The target is a bacterial DUF503 domain-containing protein.

Target sequence: MSVSFSEEMNAGICRIKLHLSESQSLKDKRRIVKSIISRLRSQYNISIAEVDDQDLWQLITLGIACVSNQNHHVDETLSKVMSFIAKNYPELEIVDQDVEILSAP

Starting nanobody, numbered sequentially along the chain: QVQLQESGGGLVQPGSSLRLSCAASGFLFEFLNMHWVRQAPGKGPEWVSIIRWDDGSTNYATSVKGRFSISRDNPSKTLYLQMNSLRPEDSAVYYCARGSELFSVEELMNNSKYRGQGTQVTVSS

In silico complex, binder last:
Amino acid sequence: MSVSFSEEMNAGICRIKLHLSESQSLKDKRRIVKSIISRLRSQYNISIAEVDDQDLWQLITLGIACVSNQNHHVDETLSKVMSFIAKNYPELEIVDQDVEILSAP
Amino acid sequence: QVQLQESGGGLVQPGSSLRLSCAASGFLFEFLNMHWVRQAPGKGPEWVSIIRWDDGSTNYATSVKGRFSISRDNPSKTLYLQMNSLRPEDSAVYYCARGSELFSVEELMNNSKYRGQGTQVTVSS
Repeated sequence: MSVSFSEEMNAGICRIKLHLSESQSLKDKRRIVKSIISRLRSQYNISIAEVDDQDLWQLITLGIACVSNQNHHVDETLSKVMSFIAKNYPELEIVDQDVEILSAP
Repeated sequence: QVQLQESGGGLVQPGSSLRLSCAASGFLFEFLNMHWVRQAPGKGPEWVSIIRWDDGSTNYATSVKGRFSISRDNPSKTLYLQMNSLRPEDSAVYYCARGSELFSVEELMNNSKYRGQGTQVTVSS
């Protein structure tokens, strides 16, 4: 018996850079980062972490990954994540981001 | 991978209009500010215009205000620049760029992550 495997398992990887102009300390930044990560994990089926700039008090770099059997679900999830950040953290500016969709073998 | 591809440049006469386009991919287009930047031969880069992702507000360099109009279409991931009443001093390579207003024009131009390859506009009789 031959088993046909779908080539539609996809991972979306997003790197996002945020600027926090009103941060007064690294402690203030880390509180915001912890809040973003906690709330996004509770709302969306994603993996998320701060992946760079940990020692910079005005920059936040987050890595986000999600998996779906449909590419449009990956894009929709990442768009909802970005909207959530923009709505709930208006003090942050999205200064850069990029997205890659990866097909699993 | 981030890609920005400008098009629509050409050779036109003074007073003409031209519309530039920029096709974008590899990022969530609807969640970044977009810019036009230009560079004439032998000159430093010049910022032209911005359109903000969040409220759609725009701003322009004094040299082009009232003649140029920036716009974006998020579903097609396309940025536009409508250039009216073109002058010889508008001749340049025009680049589409992405990023924060905090970036200098040099930062936008010197990193290919932030800008495309450009499209040539030549205004000459």

All structures and outcomes here come from computational prediction, and none has been measured in an assay.

## Variant 1: Leu28Ile/Ser100Gly

If Leu28Ile/Ser100Gly is made, the binder is predicted to bind far worse. In the starting baseline, CDR1's Leu28 rests against target Leu78, Met82, Gln97 and Val99, while CDR3's Ser100 hydrogen-bonds to target Glu93 and touches Val95. The variant cannot be placed reliably on the target, so contacts cannot show which mutation does the damage.

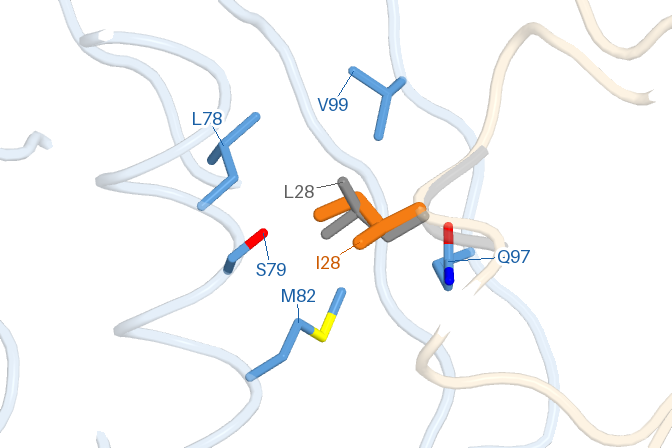
Leu28Ile near target Leu78, Met82 and Gln97, with the old side chain gray, the new one orange and target residues blue. In every panel, a dashed line is a polar contact in that particular model; a bond that most other predictions lack is treated as absent in the text.

## Variant 2: Leu28Val/Ser100Thr

Following Leu28Val/Ser100Thr, the modelled complex shows impaired binding. Binder Thr100 keeps serine's contacts, but Val28 loses target Leu78 and Val99 while picking up Ser79. Binder Phe31 and Trp53 also lose some packing. Valine's shorter reach is a plausible cause, though the two mutations are not separated.

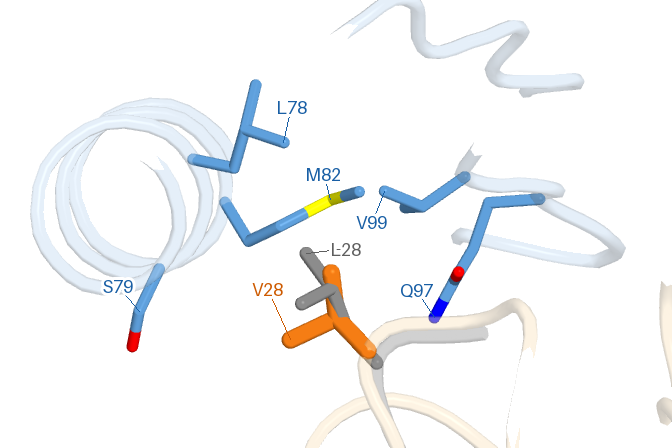
Leu28Val beside target Leu78, Ser79, Met82 and Val99.

## Variant 3: Glu101Thr

Glu101Thr pushes predicted binding upward and enters the baseline. This CDR3 position only grazes target Glu93 with either side chain, while binder Phe103 gains packing against target Val95. Removing a negative charge near an acidic strand may ease repulsion and let the loop settle.

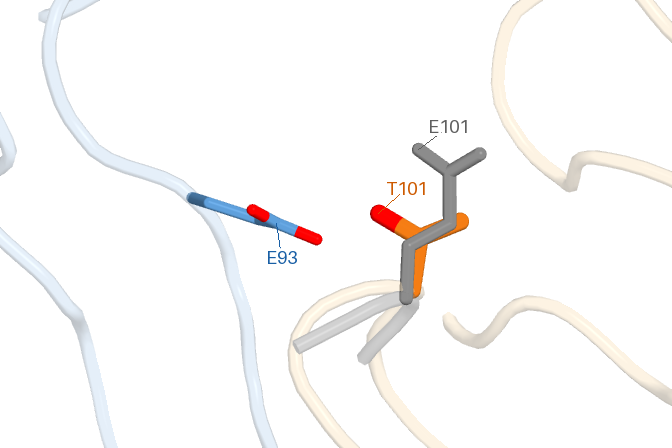
Glu101Thr beside target Glu93.

## Variant 4: Phe31Tyr/Leu102Lys

Predicted binding after Phe31Tyr/Leu102Lys is reduced. In CDR1, Tyr31 keeps phenylalanine's contacts with target helix residues Ser79, Met82 and Ser83 and adds a hydrogen bond to the Ser79 backbone. In CDR3, Lys102 stays against target His19 and adds a salt bridge to Glu93. Binder Glu30 loses its bond to target Ser79. The new polar contacts may not repay the cost of shedding water.

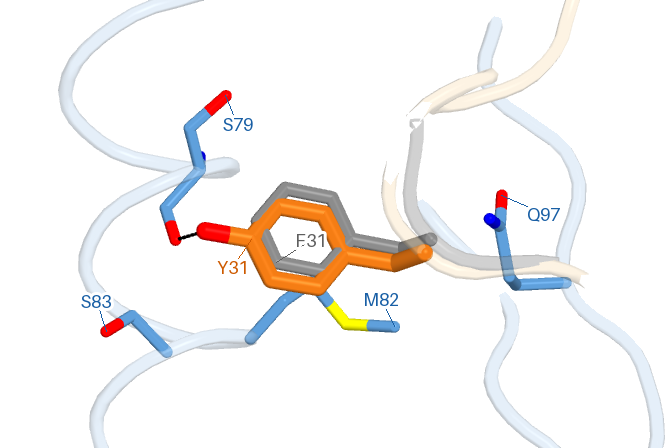
Phe31Tyr with target Ser79, Met82 and Ser83.

## Variant 5: Leu28Phe

With Leu28Phe, computed binding goes down. The ring gains target Ser79 but gives up Met82. Binder Gly26 loses its backbone bond to target Val99, and binder Glu30 and Phe31 lose their contacts with target Ser79. Despite gains elsewhere, this suggests that the larger side chain unsettles CDR1 in this baseline.

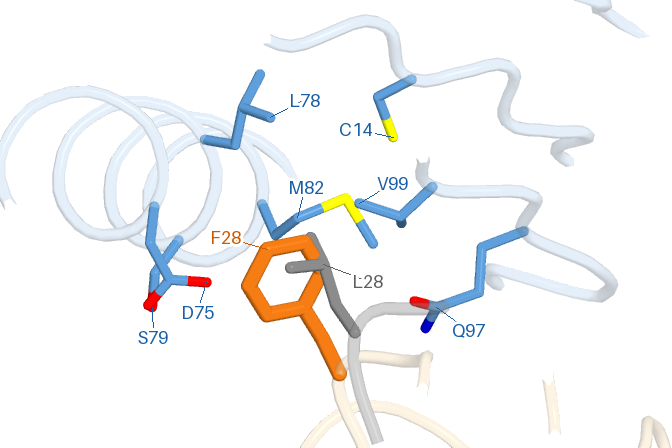
Leu28Phe among target Leu78, Ser79, Met82 and Val99.

## Variant 6: Leu102Gln

If Leu102Gln is made, the binder is expected to bind worse. Packing against target His19 gives way to a hydrogen bond with Glu93, and binder Tyr114 gains one with target Asp96. Leucine's nonpolar contact appears to be worth more than these bonds, for which water competes.

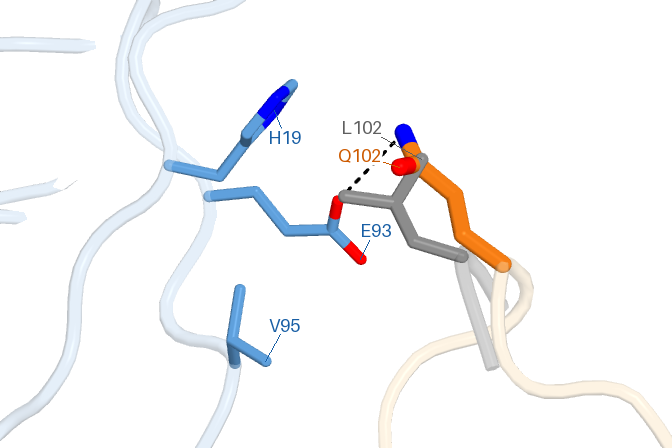
Leu102Gln near target His19, Glu93 and Val95.

## Variant 7: Phe31Ala

Following Phe31Ala, the complex shows weaker predicted binding. Phenylalanine spans target Ser79, Met82 and Ser83, whereas alanine reaches only Met82. The lost coverage of the helix probably outweighs a new bond from the binder's Thr101 backbone to target Glu93.

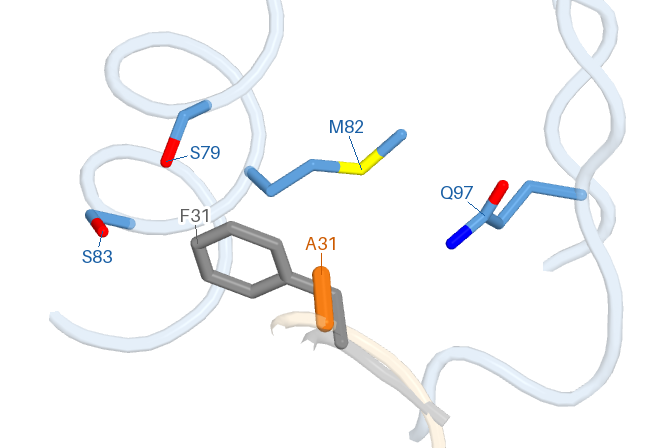
Phe31Ala with target Ser79, Met82 and Ser83.

## Variant 8: Trp53Tyr/Asp54Thr

Trp53Tyr/Asp54Thr moves modelled binding upward, and both CDR2 mutations join the baseline. Trp53 lies against target Ala86 and Ile94; Tyr53 gives up Ala86, keeps Ile94 and hydrogen-bonds to its backbone. Binder position 54 makes no lasting contact either way.

Binder Phe31 and Leu32 now also reach target Ile94, and binder Asn33 bonds to target Glu93, although binder Gly26, Glu30 and Ser100 lose hydrogen bonds. Tyrosine may anchor the strand, and removing aspartate may reduce repulsion, but neither can be credited alone.

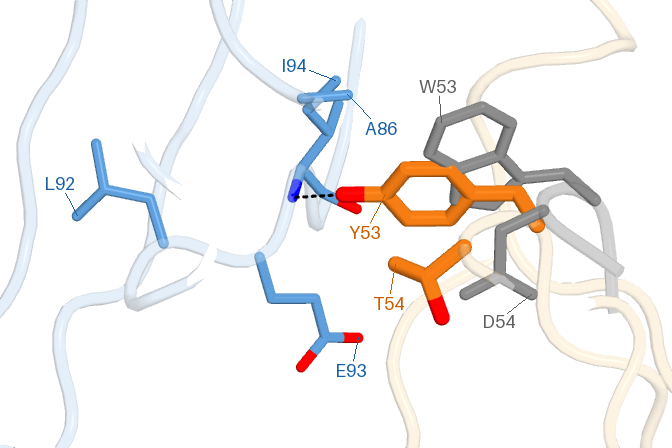
Trp53Tyr/Asp54Thr with target Ala86, Glu93 and Ile94.

## Variant 9: Phe31Leu/Lys113Tyr

Expected binding after Phe31Leu/Lys113Tyr is sharply reduced. Binder Leu31 keeps target Met82 and gains a backbone bond to Gln97, but drops Ser79, Ser83 and Ile94. In CDR3, Tyr113 replaces lysine's salt bridges to target Asp96 and Asp98 with hydrogen bonds to these residues and Arg15. Thinner packing and lost charge pairing could both contribute.

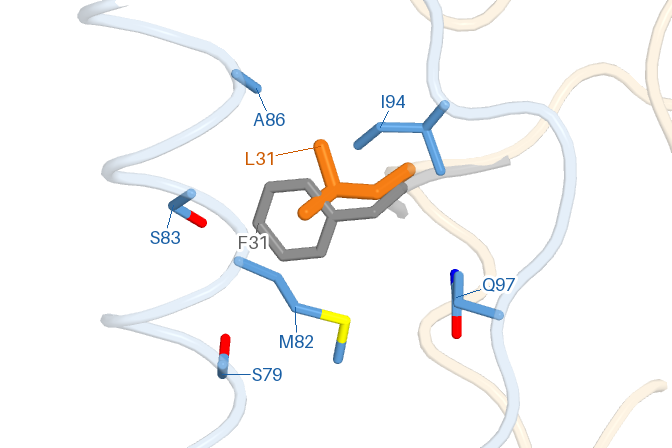
Phe31Leu near target Met82, Ser83, Ile94 and Gln97.

## Variant 10: Phe27Thr

With Phe27Thr, predicted binding falls steeply. This CDR1 ring lies against target Gln97, while threonine only brushes Asp75, Gln97 and Val99. Binder Phe31 and Leu32 also lose packing, and new polar contacts elsewhere do not compensate. So large an effect suggests that the ring also supports the loop's shape.

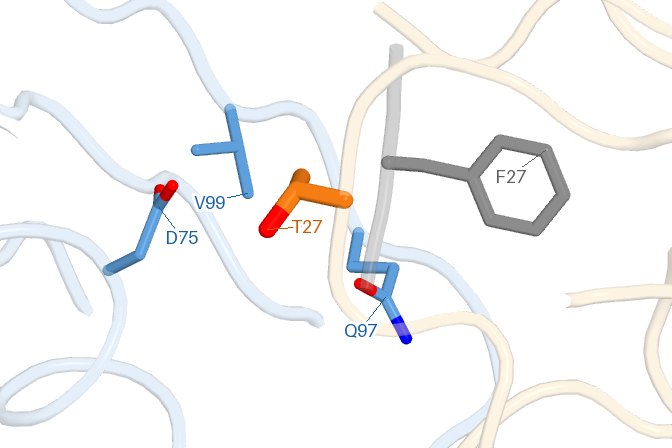
Phe27Thr beside target Asp75, Gln97 and Val99.

## Variant 11: Leu28Phe

If Leu28Phe is made on the current baseline, the binder is predicted to bind better, and the mutation is kept. Leucine here packs against only target Leu78 and Met82. Phenylalanine holds both, adds Ser79, Gln97 and Val99, and retains the backbone bond to Gln97. Binder Phe31 shifts from target Ser79 and Ile94 to Ala86.

The same mutation hurts in variant 5, which differs only in lacking Trp53Tyr/Asp54Thr. That pair may reseat the binder so that the ring fits without sacrificing target Met82.

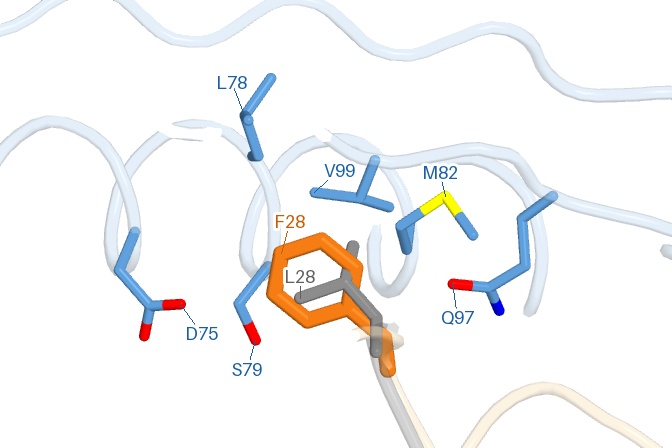
Leu28Phe among target Leu78, Ser79, Met82, Gln97 and Val99.

## Variant 12: Leu32Phe/Tyr114Glu

Following Leu32Phe/Tyr114Glu, computed binding is severely impaired. In the baseline, CDR1's Leu32 lies along the target strand from Ile94 to Gln97, and CDR3's Tyr114 touches and hydrogen-bonds to target Asp96. The variant yields no dependable structure, so crowding by the ring and repulsion between glutamate and target Asp96 remain conjectures.

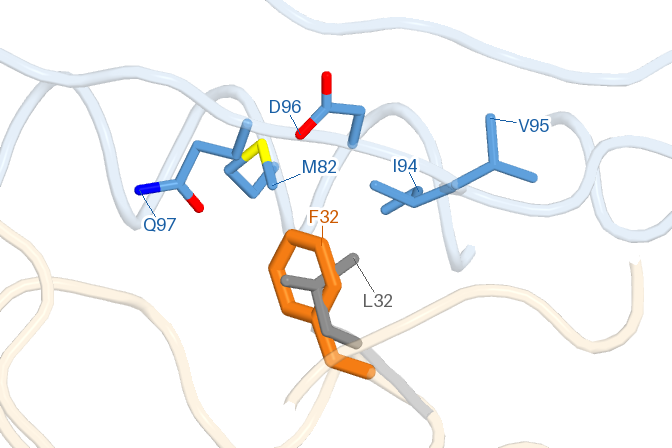
Leu32Phe with target Ile94, Val95, Asp96 and Gln97.

## Variant 13: Arg98Tyr

Arg98Tyr pushes predicted binding downward. This CDR3 arginine forms a salt bridge with target Asp96 and bonds to the Gln97 backbone. Tyrosine touches and hydrogen-bonds to Asp96, but supplies neither the charge nor the backbone bond, which probably explains the decline.

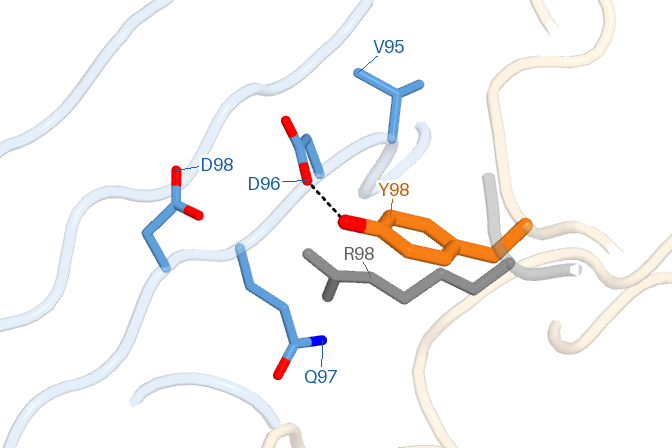
Arg98Tyr near target Asp96, Gln97 and Asp98.

## Variant 14: Gly26Tyr

Modelled binding after Gly26Tyr is about the same, and the baseline keeps glycine. Either residue makes only glancing contact with target Val99, so the added ring seems to find nothing useful at this edge of CDR1.

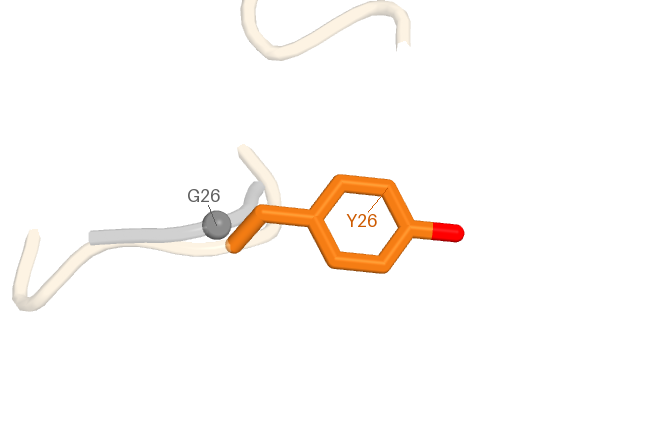
Gly26Tyr, with no target residue close enough to be drawn.

## Variant 15: Phe28Trp/Lys113Arg

With Phe28Trp/Lys113Arg, expected binding goes down. Binder Trp28 keeps phenylalanine's contacts, reaches target Cys14 and hydrogen-bonds to Asp75. Binder Arg113 keeps the salt bridge to target Asp98 but trades that with Asp96 for a bond to the Gln97 backbone. The lost bridge or excess bulk may be responsible; the contacts do not settle which.

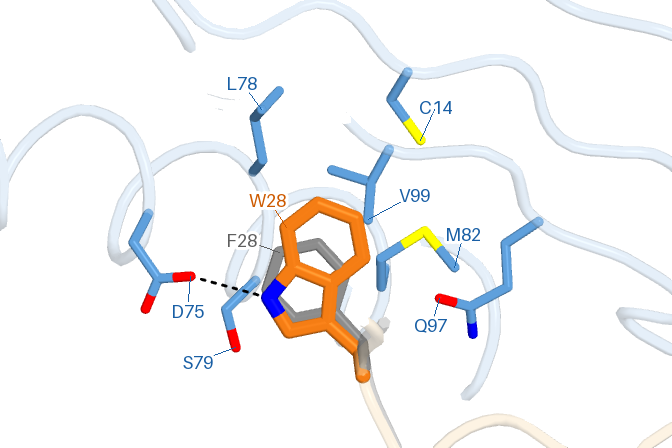
Phe28Trp among target Cys14, Asp75, Leu78 and Met82.

## Variant 16: Phe31Met/Leu102Glu

If Phe31Met/Leu102Glu is made, the binder is predicted to bind much worse. Binder Met31 retains target Met82 and Ser83 and exchanges Ala86 for Ile94, while binder Glu102 still touches target His19. These modest shifts hardly explain the drop. A new negative charge near target Glu93 and the loss of a rigid ring are both possible causes.

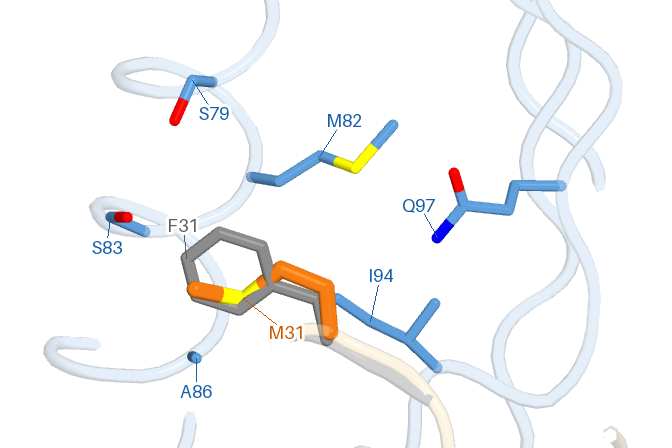
Phe31Met with target Met82, Ser83, Ala86 and Ile94.

## What the predictions favor

The best design is variant 11, carrying Leu28Phe/Trp53Tyr/Asp54Thr/Glu101Thr. Its interface is confidently modelled, and it is predicted to bind far better than the starting nanobody.

Final sequence: QVQLQESGGGLVQPGSSLRLSCAASGFFFEFLNMHWVRQAPGKGPEWVSIIRYTDGSTNYATSVKGRFSISRDNPSKTLYLQMNSLRPEDSAVYYCARGSTLFSVEELMNNSKYRGQGTQVTVSS

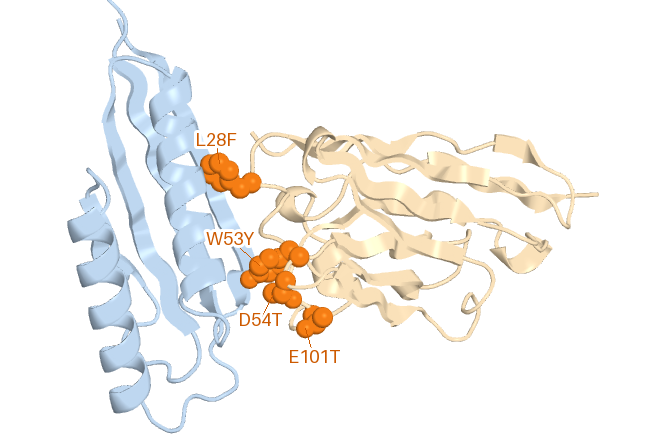
The final complex, with the target pale blue, the binder pale orange and side chains that differ from the start as orange spheres.

The predictions favor a hydrophobic CDR1 covering the target's helix around Met82 and its strand from Ile94 to Val99. That means phenylalanine at binder positions 27 and 31, with Leu32 retained along the strand. Phenylalanine also suits position 28, but so far only alongside Tyr53 and Thr54, with the tyrosine bonded to the target's Ile94 backbone.

Opposite the target's acidic Glu93, Asp96 and Asp98, the favored binder keeps positive Arg98 and Lys113, hydrogen-bonding Asn33 and Tyr114, and neutral Thr101. Nonpolar Leu102 is preferred against target His19. Binder positions 32, 113 and 114 are changed only in pairs, so their individual preferences are less certain.

The models argue against shrinking the CDR1 rings, making binder position 102 polar, giving up salt bridges to target Asp96 and, more tentatively, adding acids near that strand. Extra hydrogen bonds repeatedly fail to make up for lost packing or charge pairing.